# Mutating a nanobody against a TGS domain-containing protein

The target is a TGS domain-containing protein from Anaerolineae, possibly a single domain of it.

Target sequence: MRFLEVHLTLHGILRDYLPRPAKGKTTLTLPEGATIEDVCEQLKIKQTVSAAVGGVQVENNHVLQDGDEVQMFRMIGGG

Starting nanobody (VHH), numbered sequentially along the chain: DVQLQASGGGSVQAGGSLRLSCVASQNISKFNPMGWYRQVPGSQRERVALIFDDITDYAGSVEGRFTISRDNAKNSIYLQMNNLKPEDSAVYYCRAEDYLDYWGQGTQVTVSS

Backbone model:
């Protein structure tokens, strides 16, 4: 199985899922074929998130590529 | 808090072997993954080998020649490098991931033709 690395930025209250020294940012290693949902699982984020890759909003089943710049936000209005 | 010490680099002739070691200052069972990266001056750091749970993964350029291993009892990972080529010359860094990235200082590998 191959692995990929993404450059993750968590915004707002999502920053609390990382230690304070991370300042909401980490390079995360995931199996090839990983999605935004898999990022949440690895970081134990159970709330619904909104995500962007390379500045473009994506769905949570979006398949990531090695080197992706991923930003995640708290989902507004969702339940 | 977490320190990684990479060692085992040196100069060898093409076709030779080296074994790199990376010793952590803490128990490594919590790190997932751990791995080896390399960098040639003026280039981006390149992923060479990872161990994630019990699964190993390699860059295509080293597959079949390099083997990563993990020894939790010695708080160490290793990189066995066989059939070395001049293009393997680089500074090699170990990395450990646990919500944060931890990096060693690096160890120089130089392969002469």
């Amino acid at each position: 199985m191959r692995f990929l690395e993404v450059h993750l930025t968590l915004h707002g209250i999502l920053r609390d899922y990382l230690p304070r020294p991370a300042k909401g940012k980490t390079t995360l290693t995931l199996p090839e074929g990983a999605t935004i949902e898999d990022v949440c699982e690895q970081l134990k984020i159970k709330q619904t998130v909104s995500a962007a890759v390379g500045g473009v909003q994506v769905e949570n089943n979006h398949v990531l590529q090695d080197g992706d710049e991923v930003q995640m936000f708290r989902m507004i209005g969702g339940g | 808090d977490v320190q990684l010490q990479a060692s085992g680099g040196g100069s060898v002739q093409a076709g030779g072997s080296l074994r790199l070691s990376c010793v952590a200052s803490q128990n490594i069972s919590k790190f997932n993954p751990m791995g080896w990266y390399r960098q040639v001056p003026g280039s981006q750091r390149e992923r060479v080998a990872l161990i994630f749970d019990d699964i190993t993964d390699y860059a295509g350029s080293v597959e079949g020649r390099f083997t990563i291993s993990r020894d939790n009892a010695k708080n160490s990972i290793y990189l066995q490098m066989n059939n070395l080529k001049p293009e393997d010359s680089a500074v090699y860094y170990c990395r450990a991931e646990d919500y944060l990235d931890y990096w060693g200082q690096g160890t120089q590998v130089t392969v002469s033709s």

All structures and binding effects here are computed, and none has been tested by experiment.

## Design 1

Two CDR2 mutations, F to L at position 52 and D to A at position 57, make predicted binding far weaker. In the starting design, F52 rests against the target's F3 and T29, while D57 lies along target residues M1, R2 and F3 and hydrogen bonds to the F3 backbone. The variant has no reliable pose. Losing the aromatic ring, the carboxylate or both could be responsible. The starting design remains the incumbent.

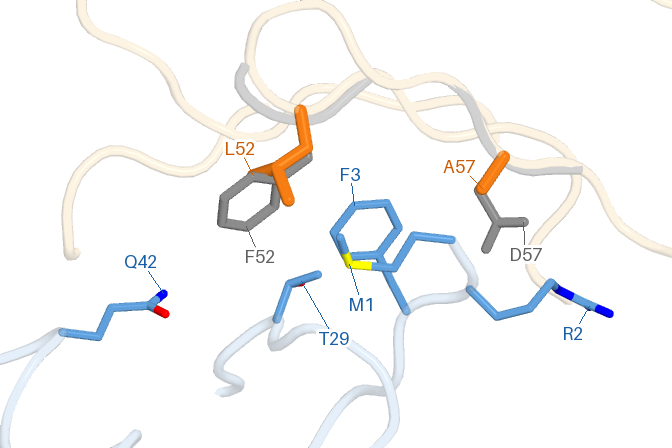
F to L at 52 and D to A at 57, overlaid on the earlier pose near target M1, R2, F3 and T29, with old side chains gray, new ones orange and target residues blue. Only one of the repeated predictions is pictured each time, with dashes for its possible hydrogen bonds; the text counts only contacts that most of the models share.

## Design 2

Changing F to W at position 52 and L to I at position 100 is predicted to strengthen binding. W52 keeps the contacts with target F3 and T29, using a broader ring. In CDR3, L100 touched the target's P19, P21 and A22, whereas I100 sits against P19 and T26. Binder E97 gains packing against target T29, and binder Y99 loses its contact with P19. A better fit at either site is plausible, but the contributions cannot be separated. Both mutations enter the new incumbent.

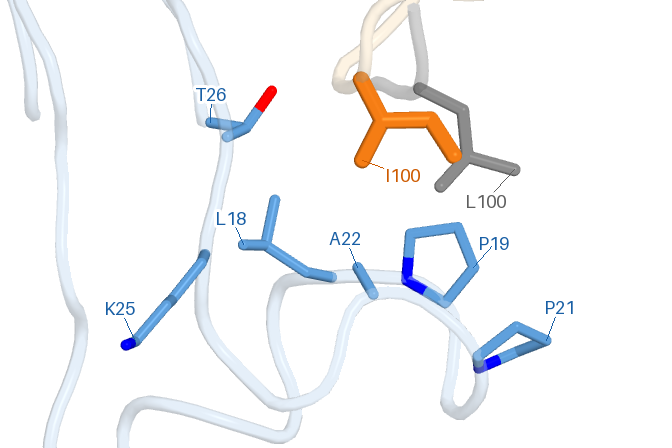
L to I at 100, with target P19, P21, A22 and T26.

## Design 3

With I to T at position 100, the nanobody is predicted to bind more tightly. Threonine retains the contact with target P19 and forms a hydrogen bond to target T26, which isoleucine only leaned against. Both side chains branch at the beta carbon, so the gain may come from keeping that shape while offering a hydroxyl to a polar neighbor. T100 is carried forward.

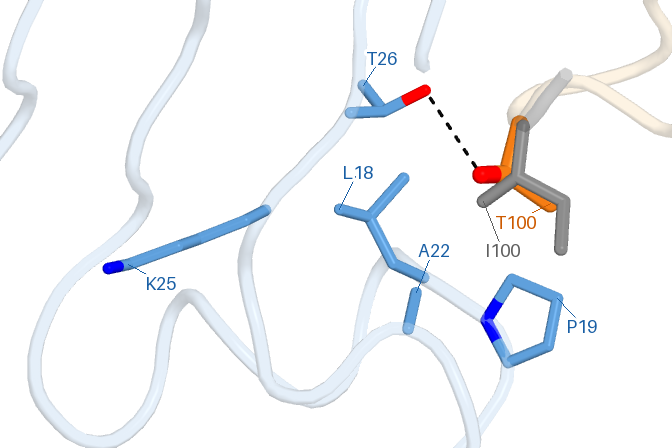
I to T at 100, with target L18, P19 and T26.

## Design 4

The pairing of L to F at position 50 with Y to F at position 99 is expected to give a much weaker binder. In the incumbent, L50 of CDR2 meets target F3, and Y99 of CDR3 lies against target L43 and K44. No dependable pose emerges for the variant. One mutation adds bulk and the other removes a hydroxyl, and this design alone cannot say which matters. Design 3 stays the incumbent.

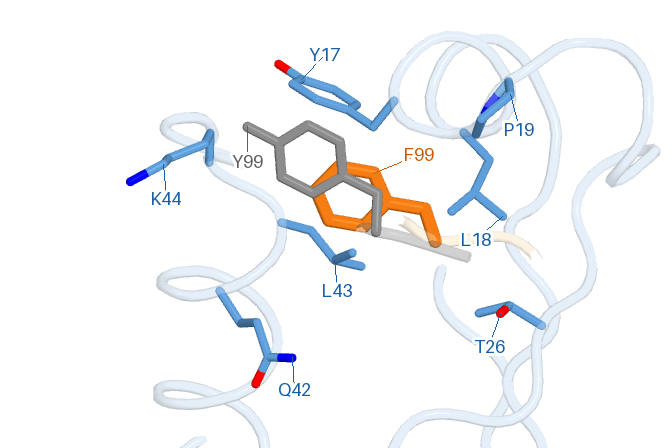
Y to F at 99, with target Y17, Q42, L43 and K44.

## Design 5

Next come T to L at position 100 and D to S at position 101, which are predicted to impair binding severely. L100 still touches target P19 but cannot make threonine's hydrogen bond to T26. S101 bonds to the backbone of target T27, which D101 only grazed.

Elsewhere, binder W52 trades target T29 for P31, and the backbone of binder D98 bonds to target Q42. Framework residues Y37 and R47 both lose their packing against target E5. These scattered changes suggest a shift in the whole pose that the new bonds do not repay. Neither mutation is kept.

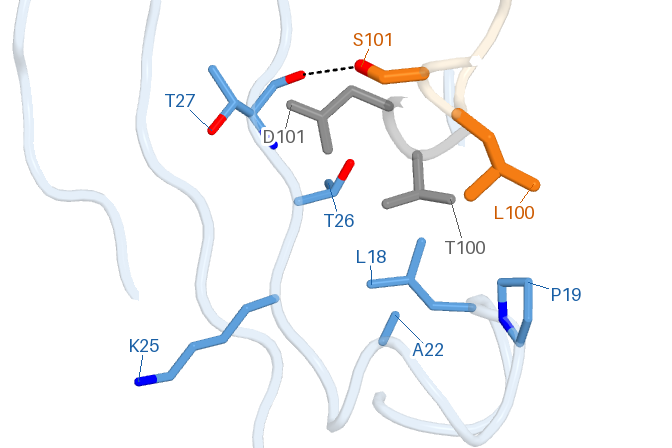
T to L at 100 and D to S at 101, with target P19, T26 and T27.

## Design 6

On its own, L to F at position 50 makes predicted binding far weaker. Leucine sits against target F3, but with phenylalanine the complex cannot be placed with confidence. The larger, rigid ring may fit poorly at a site already shared with binder W52 and I55. This mutation would be enough to account for the outcome of design 4. L50 stays.

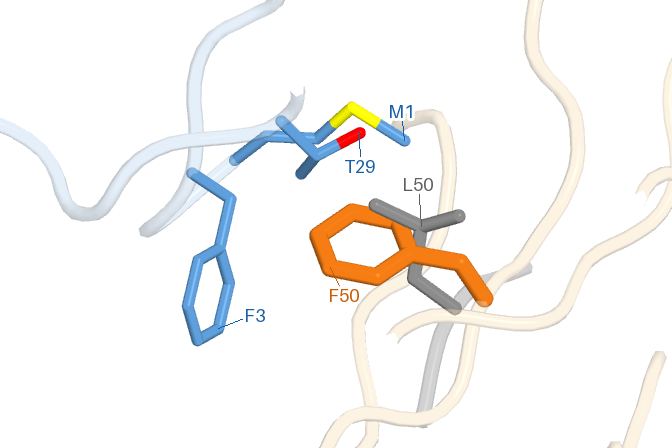
L to F at 50, with target M1, F3 and T29.

## Design 7

Mutating D to P at position 57 is predicted to weaken binding sharply. The incumbent's D57 contacts target M1, R2 and F3 and hydrogen bonds to the backbones of R2 and F3. The variant yields no trustworthy pose. Proline lacks both the carboxylate and a backbone NH, and it restricts the chain, so it probably cannot reproduce this pairing with the target's N terminus. The incumbent is unchanged.

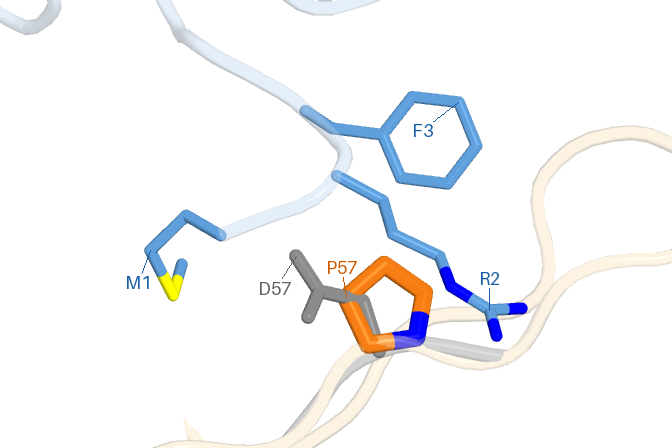
D to P at 57, overlaid on the earlier pose beside target M1, R2 and F3.

## Design 8

Together, Y to F at position 99 and D to P at position 101 are predicted to improve binding. F99 retains the contacts with target L43 and K44, and its backbone now hydrogen bonds to target T26. P101, like the aspartate before it, only brushes target T26 and T27. Meanwhile, binder R95 loses its salt bridge to target E5, and binder T100 loses its hydrogen bond to T26.

Phenylalanine may suit the nonpolar surface of L43 and the K44 stalk, or proline may steady CDR3, but neither effect is isolated. Both mutations are carried forward, making this design the incumbent.

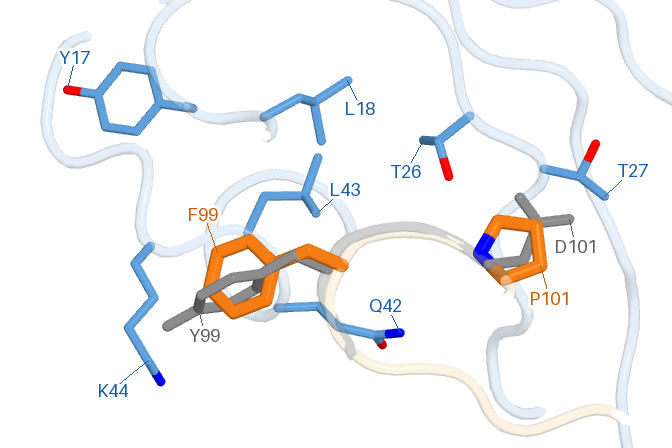
Y to F at 99 and D to P at 101, with target T26, T27, L43 and K44.

## Design 9

Predicted binding is much weaker after D to A at position 57 and E to D at position 97. The incumbent's D57 touches target R2 and F3 and bonds to the R2 backbone. E97, in CDR3, lies along target L28 and T29 and hydrogen bonds to both the backbone and side chain of T29. With both residues shortened, no convincing pose is found, and either could be at fault. Neither mutation is retained.

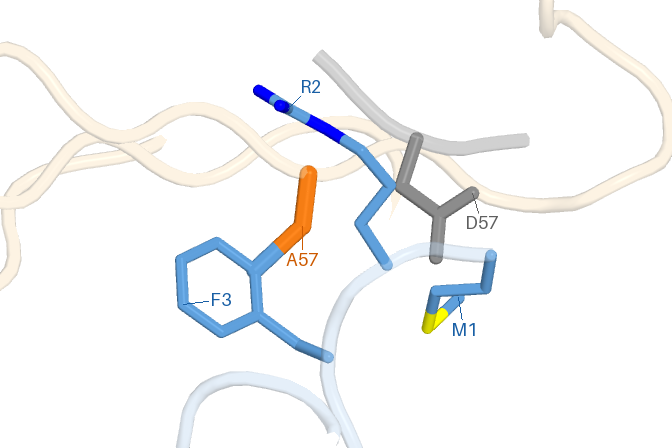
D to A at 57, with target M1, R2 and F3.

## Design 10

A variant with L to I at position 50 and E to D at position 97 is predicted to bind far more weakly. I50 still meets target F3. D97, however, scarcely reaches target T29 and loses glutamate's hydrogen bonds and its contact with L28. The bond from the binder's F99 backbone to target T26 also disappears. Aspartate keeps the charge, so its shorter reach is the likelier problem, although isoleucine may contribute. Design 8 remains the incumbent.

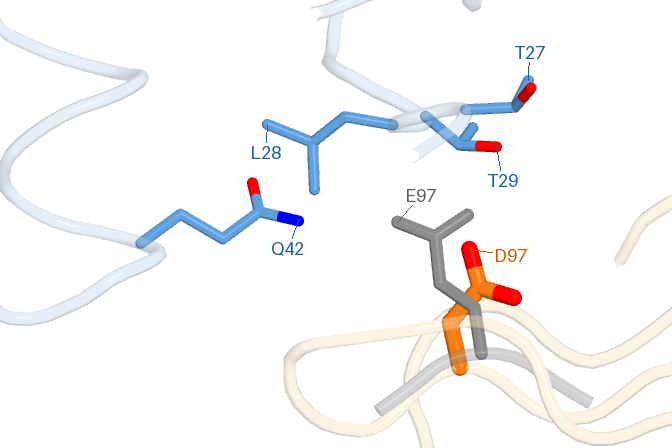
E to D at 97, with target T27, L28 and T29.

## Design 11

Introducing E to F at position 97 and T to L at position 100 is expected to produce a far weaker binder. No reliable pose results. Phenylalanine cannot replace the glutamate side chain's hydrogen bonding to target T29, which is a plausible cause. The incumbent's T100 only skims target L18, P19, A22, K25 and T26, but an effect of leucine cannot be excluded. Both mutations are dropped.

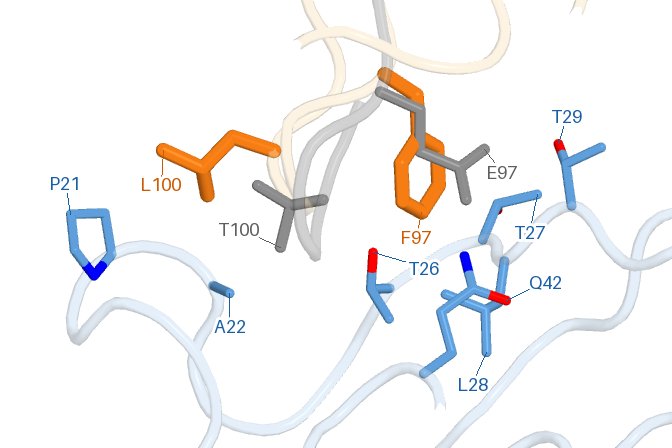
E to F at 97 and T to L at 100, with target A22, T26, L28 and T29.

## Design 12

L to F at position 50, now on the design 8 background, is predicted to impair binding strongly. This time a pose is available: F50 touches target T29 as well as F3, while binder R47 loses its salt bridge to target E5. The ring may make room for itself at the expense of the neighboring framework contact, a reminder that touching more of the target need not help. The incumbent keeps L50.

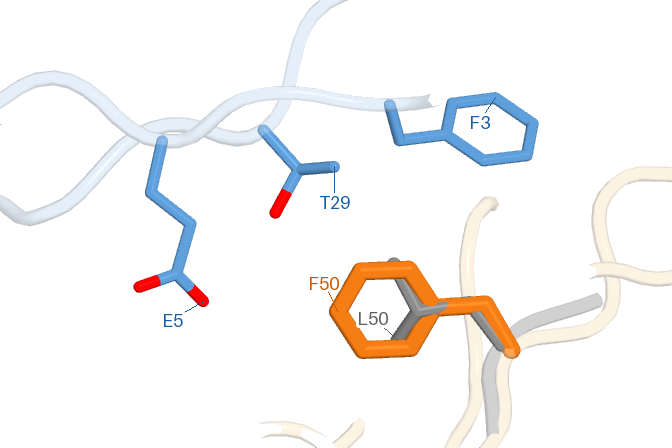
L to F at 50, with target F3, E5 and T29.

## Design 13

With D to Y at position 57 and F to Y at position 99, predicted binding is weaker. Y57 stays against target F3 but gives up the packing and backbone hydrogen bond that aspartate made with R2. Y99 preserves the backbone bond to target T26 and the contact with L43, while exchanging K44 for L18. The lost hold on R2 may explain the decline, though the restored hydroxyl at 99 could also matter. The incumbent stands.

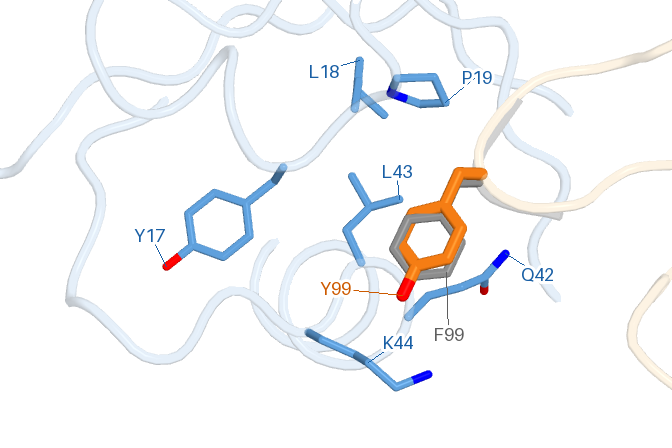
F to Y at 99, with target L18, L43 and K44.

## Design 14

The mutations R to P at position 95 and T to V at position 100 are predicted to weaken binding greatly. R95, at the base of CDR3, hydrogen bonds to the backbone of target T27 and to T29. Proline can supply neither bond and may distort the start of the loop. Valine keeps the shape of the lightly contacting T100 but lacks its hydroxyl. The variant has no credible pose to distinguish these effects, and it is set aside.

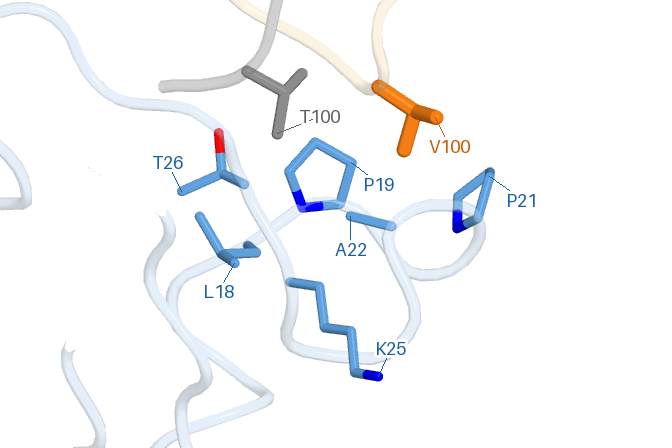
T to V at 100, overlaid on the earlier pose near target L18, P19, A22, K25 and T26.

## Design 15

The single mutation R to H at position 95 leaves a nanobody predicted to bind much more weakly. Again the placement on the target is uncertain. Histidine is shorter than arginine and usually uncharged, so it probably cannot span the distance to target T27 and T29 or donate hydrogen bonds in the same way. R95 is retained.

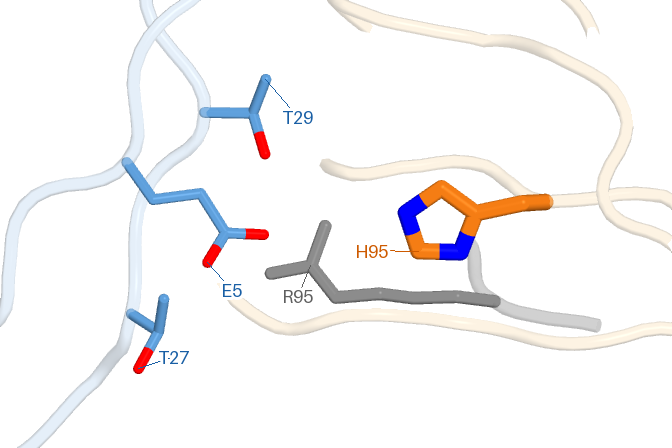
R to H at 95, with target E5, T27 and T29.

## Design 16

Combining E to Q at position 97 with P to Y at position 101 makes predicted binding far weaker. Q97 keeps the contacts with target L28 and T29 and the bond to the T29 backbone, but loses the bond to its side chain. Y101 settles against target T27, which proline only grazed.

The binder also loses the R47 salt bridge to target E5, the W52 contact with T29 and the F99 backbone bond to T26. Either the neutral amide or the bulky ring could be disturbing the wider interface. Neither is carried forward.

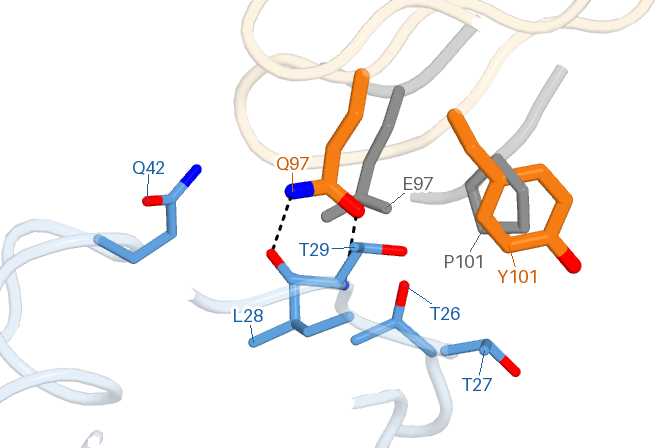
E to Q at 97 and P to Y at 101, with target T26, T27, L28 and T29.

## Design 17

In CDR1, N to S at position 32 and P to W at position 33 are expected to give a much weaker binder. N32 has no consistent contact with the target, whereas P33 rests on target T29. The variant does not settle into a reliable pose. Tryptophan may be too large for a spot that binder W52, R95 and E97 also approach, although serine could alter the loop too. The incumbent is unchanged.

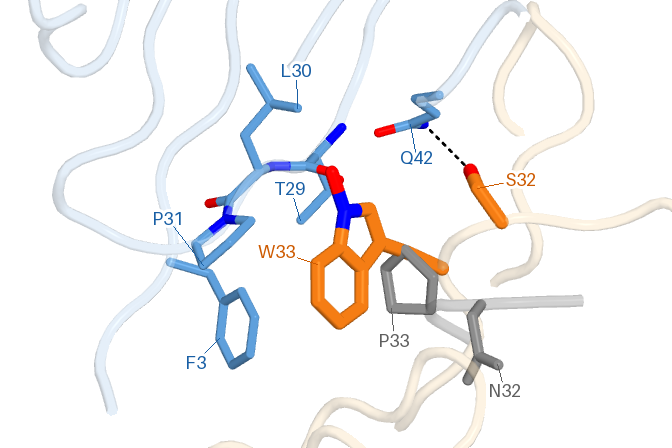
N to S at 32 and P to W at 33, with target F3, T29, L30 and P31.

## Design 18

Changing T to A at position 56 and T to D at position 100 is predicted to impair binding heavily. No dependable pose is found. T56, in CDR2, bonds to target R2 through its backbone, which alanine could in principle still do. Aspartate at 100 would bring a charge close to the nonpolar L18, P19 and A22 of the target. That mismatch is a possible cause, but it is not isolated. Both threonines stay.

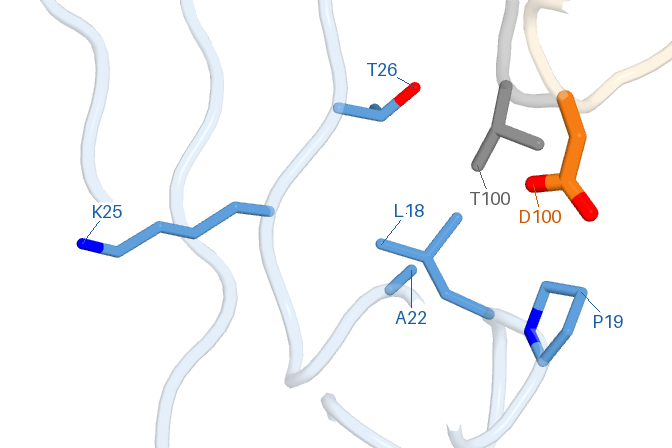
T to D at 100, with target L18, P19, A22, K25 and T26.

## Design 19

With T to S at position 100 alone, the nanobody is predicted to bind far more weakly. S100 touches target P19, which threonine only skimmed, but the backbone bond from binder F99 to target T26 is lost. Serine keeps the hydroxyl and lacks the methyl group, so threonine's branch may help hold CDR3 in shape. The direct contacts at 100 do not explain so large an effect. T100 is kept.

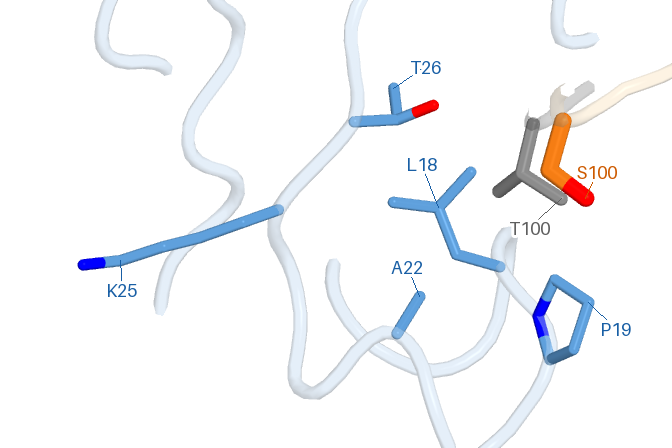
T to S at 100, with target L18, P19, A22, K25 and T26.

## The best design and what the target favors

Design 8 is the best overall. It carries F to W at position 52, Y to F at position 99, L to T at position 100 and D to P at position 101. Its predicted binding is far stronger than that of the starting design, and its modeled interface is moderately confident.

Final sequence: DVQLQASGGGSVQAGGSLRLSCVASQNISKFNPMGWYRQVPGSQRERVALIWDDITDYAGSVEGRFTISRDNAKNSIYLQMNNLKPEDSAVYYCRAEDFTPYWGQGTQVTVSS

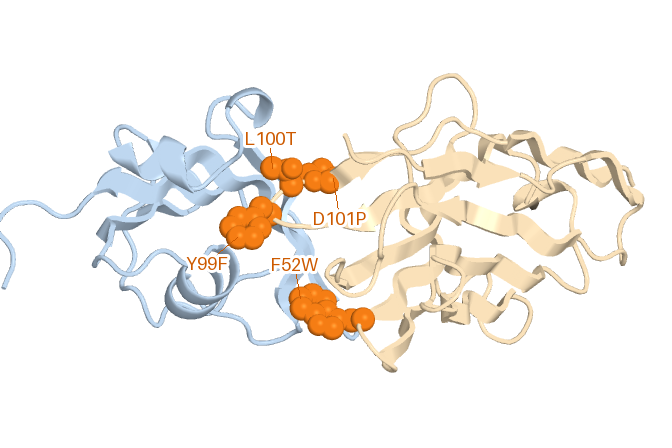
The whole final complex, with the target pale blue, the binder pale orange and side chains that differ from the start as orange spheres.

The predictions favor hydrophobic cover over target F3, supplied by binder L50, W52 and I55, with W52 extending to target T29 and P31. Position 50 prefers leucine to phenylalanine on both backgrounds tried. Nearby, binder T56 and D57 hydrogen bond to target R2, and every design replacing D57 is predicted to bind more weakly, though only proline is tested alone. Framework Y37 and R47 engage target E5, with R47 also pairing with D66, but neither is varied.

Along the target strand from T26 to T29, the predictions favor long, charged side chains that can hydrogen bond: R95 and E97, with the compact P33 also resting on T29. Further along CDR3, they favor an aromatic residue at 99 against target L43 and K44, and a small, branched threonine at 100. The best design pairs F99 with P101, whose separate contributions remain unresolved.

The modeled results argue against extra bulk at 50, proline at 57, histidine at 95 and serine at 100. With less certainty, because the mutations come in pairs, they also discourage shortening or neutralizing E97 and placing large rings at 33 or 101.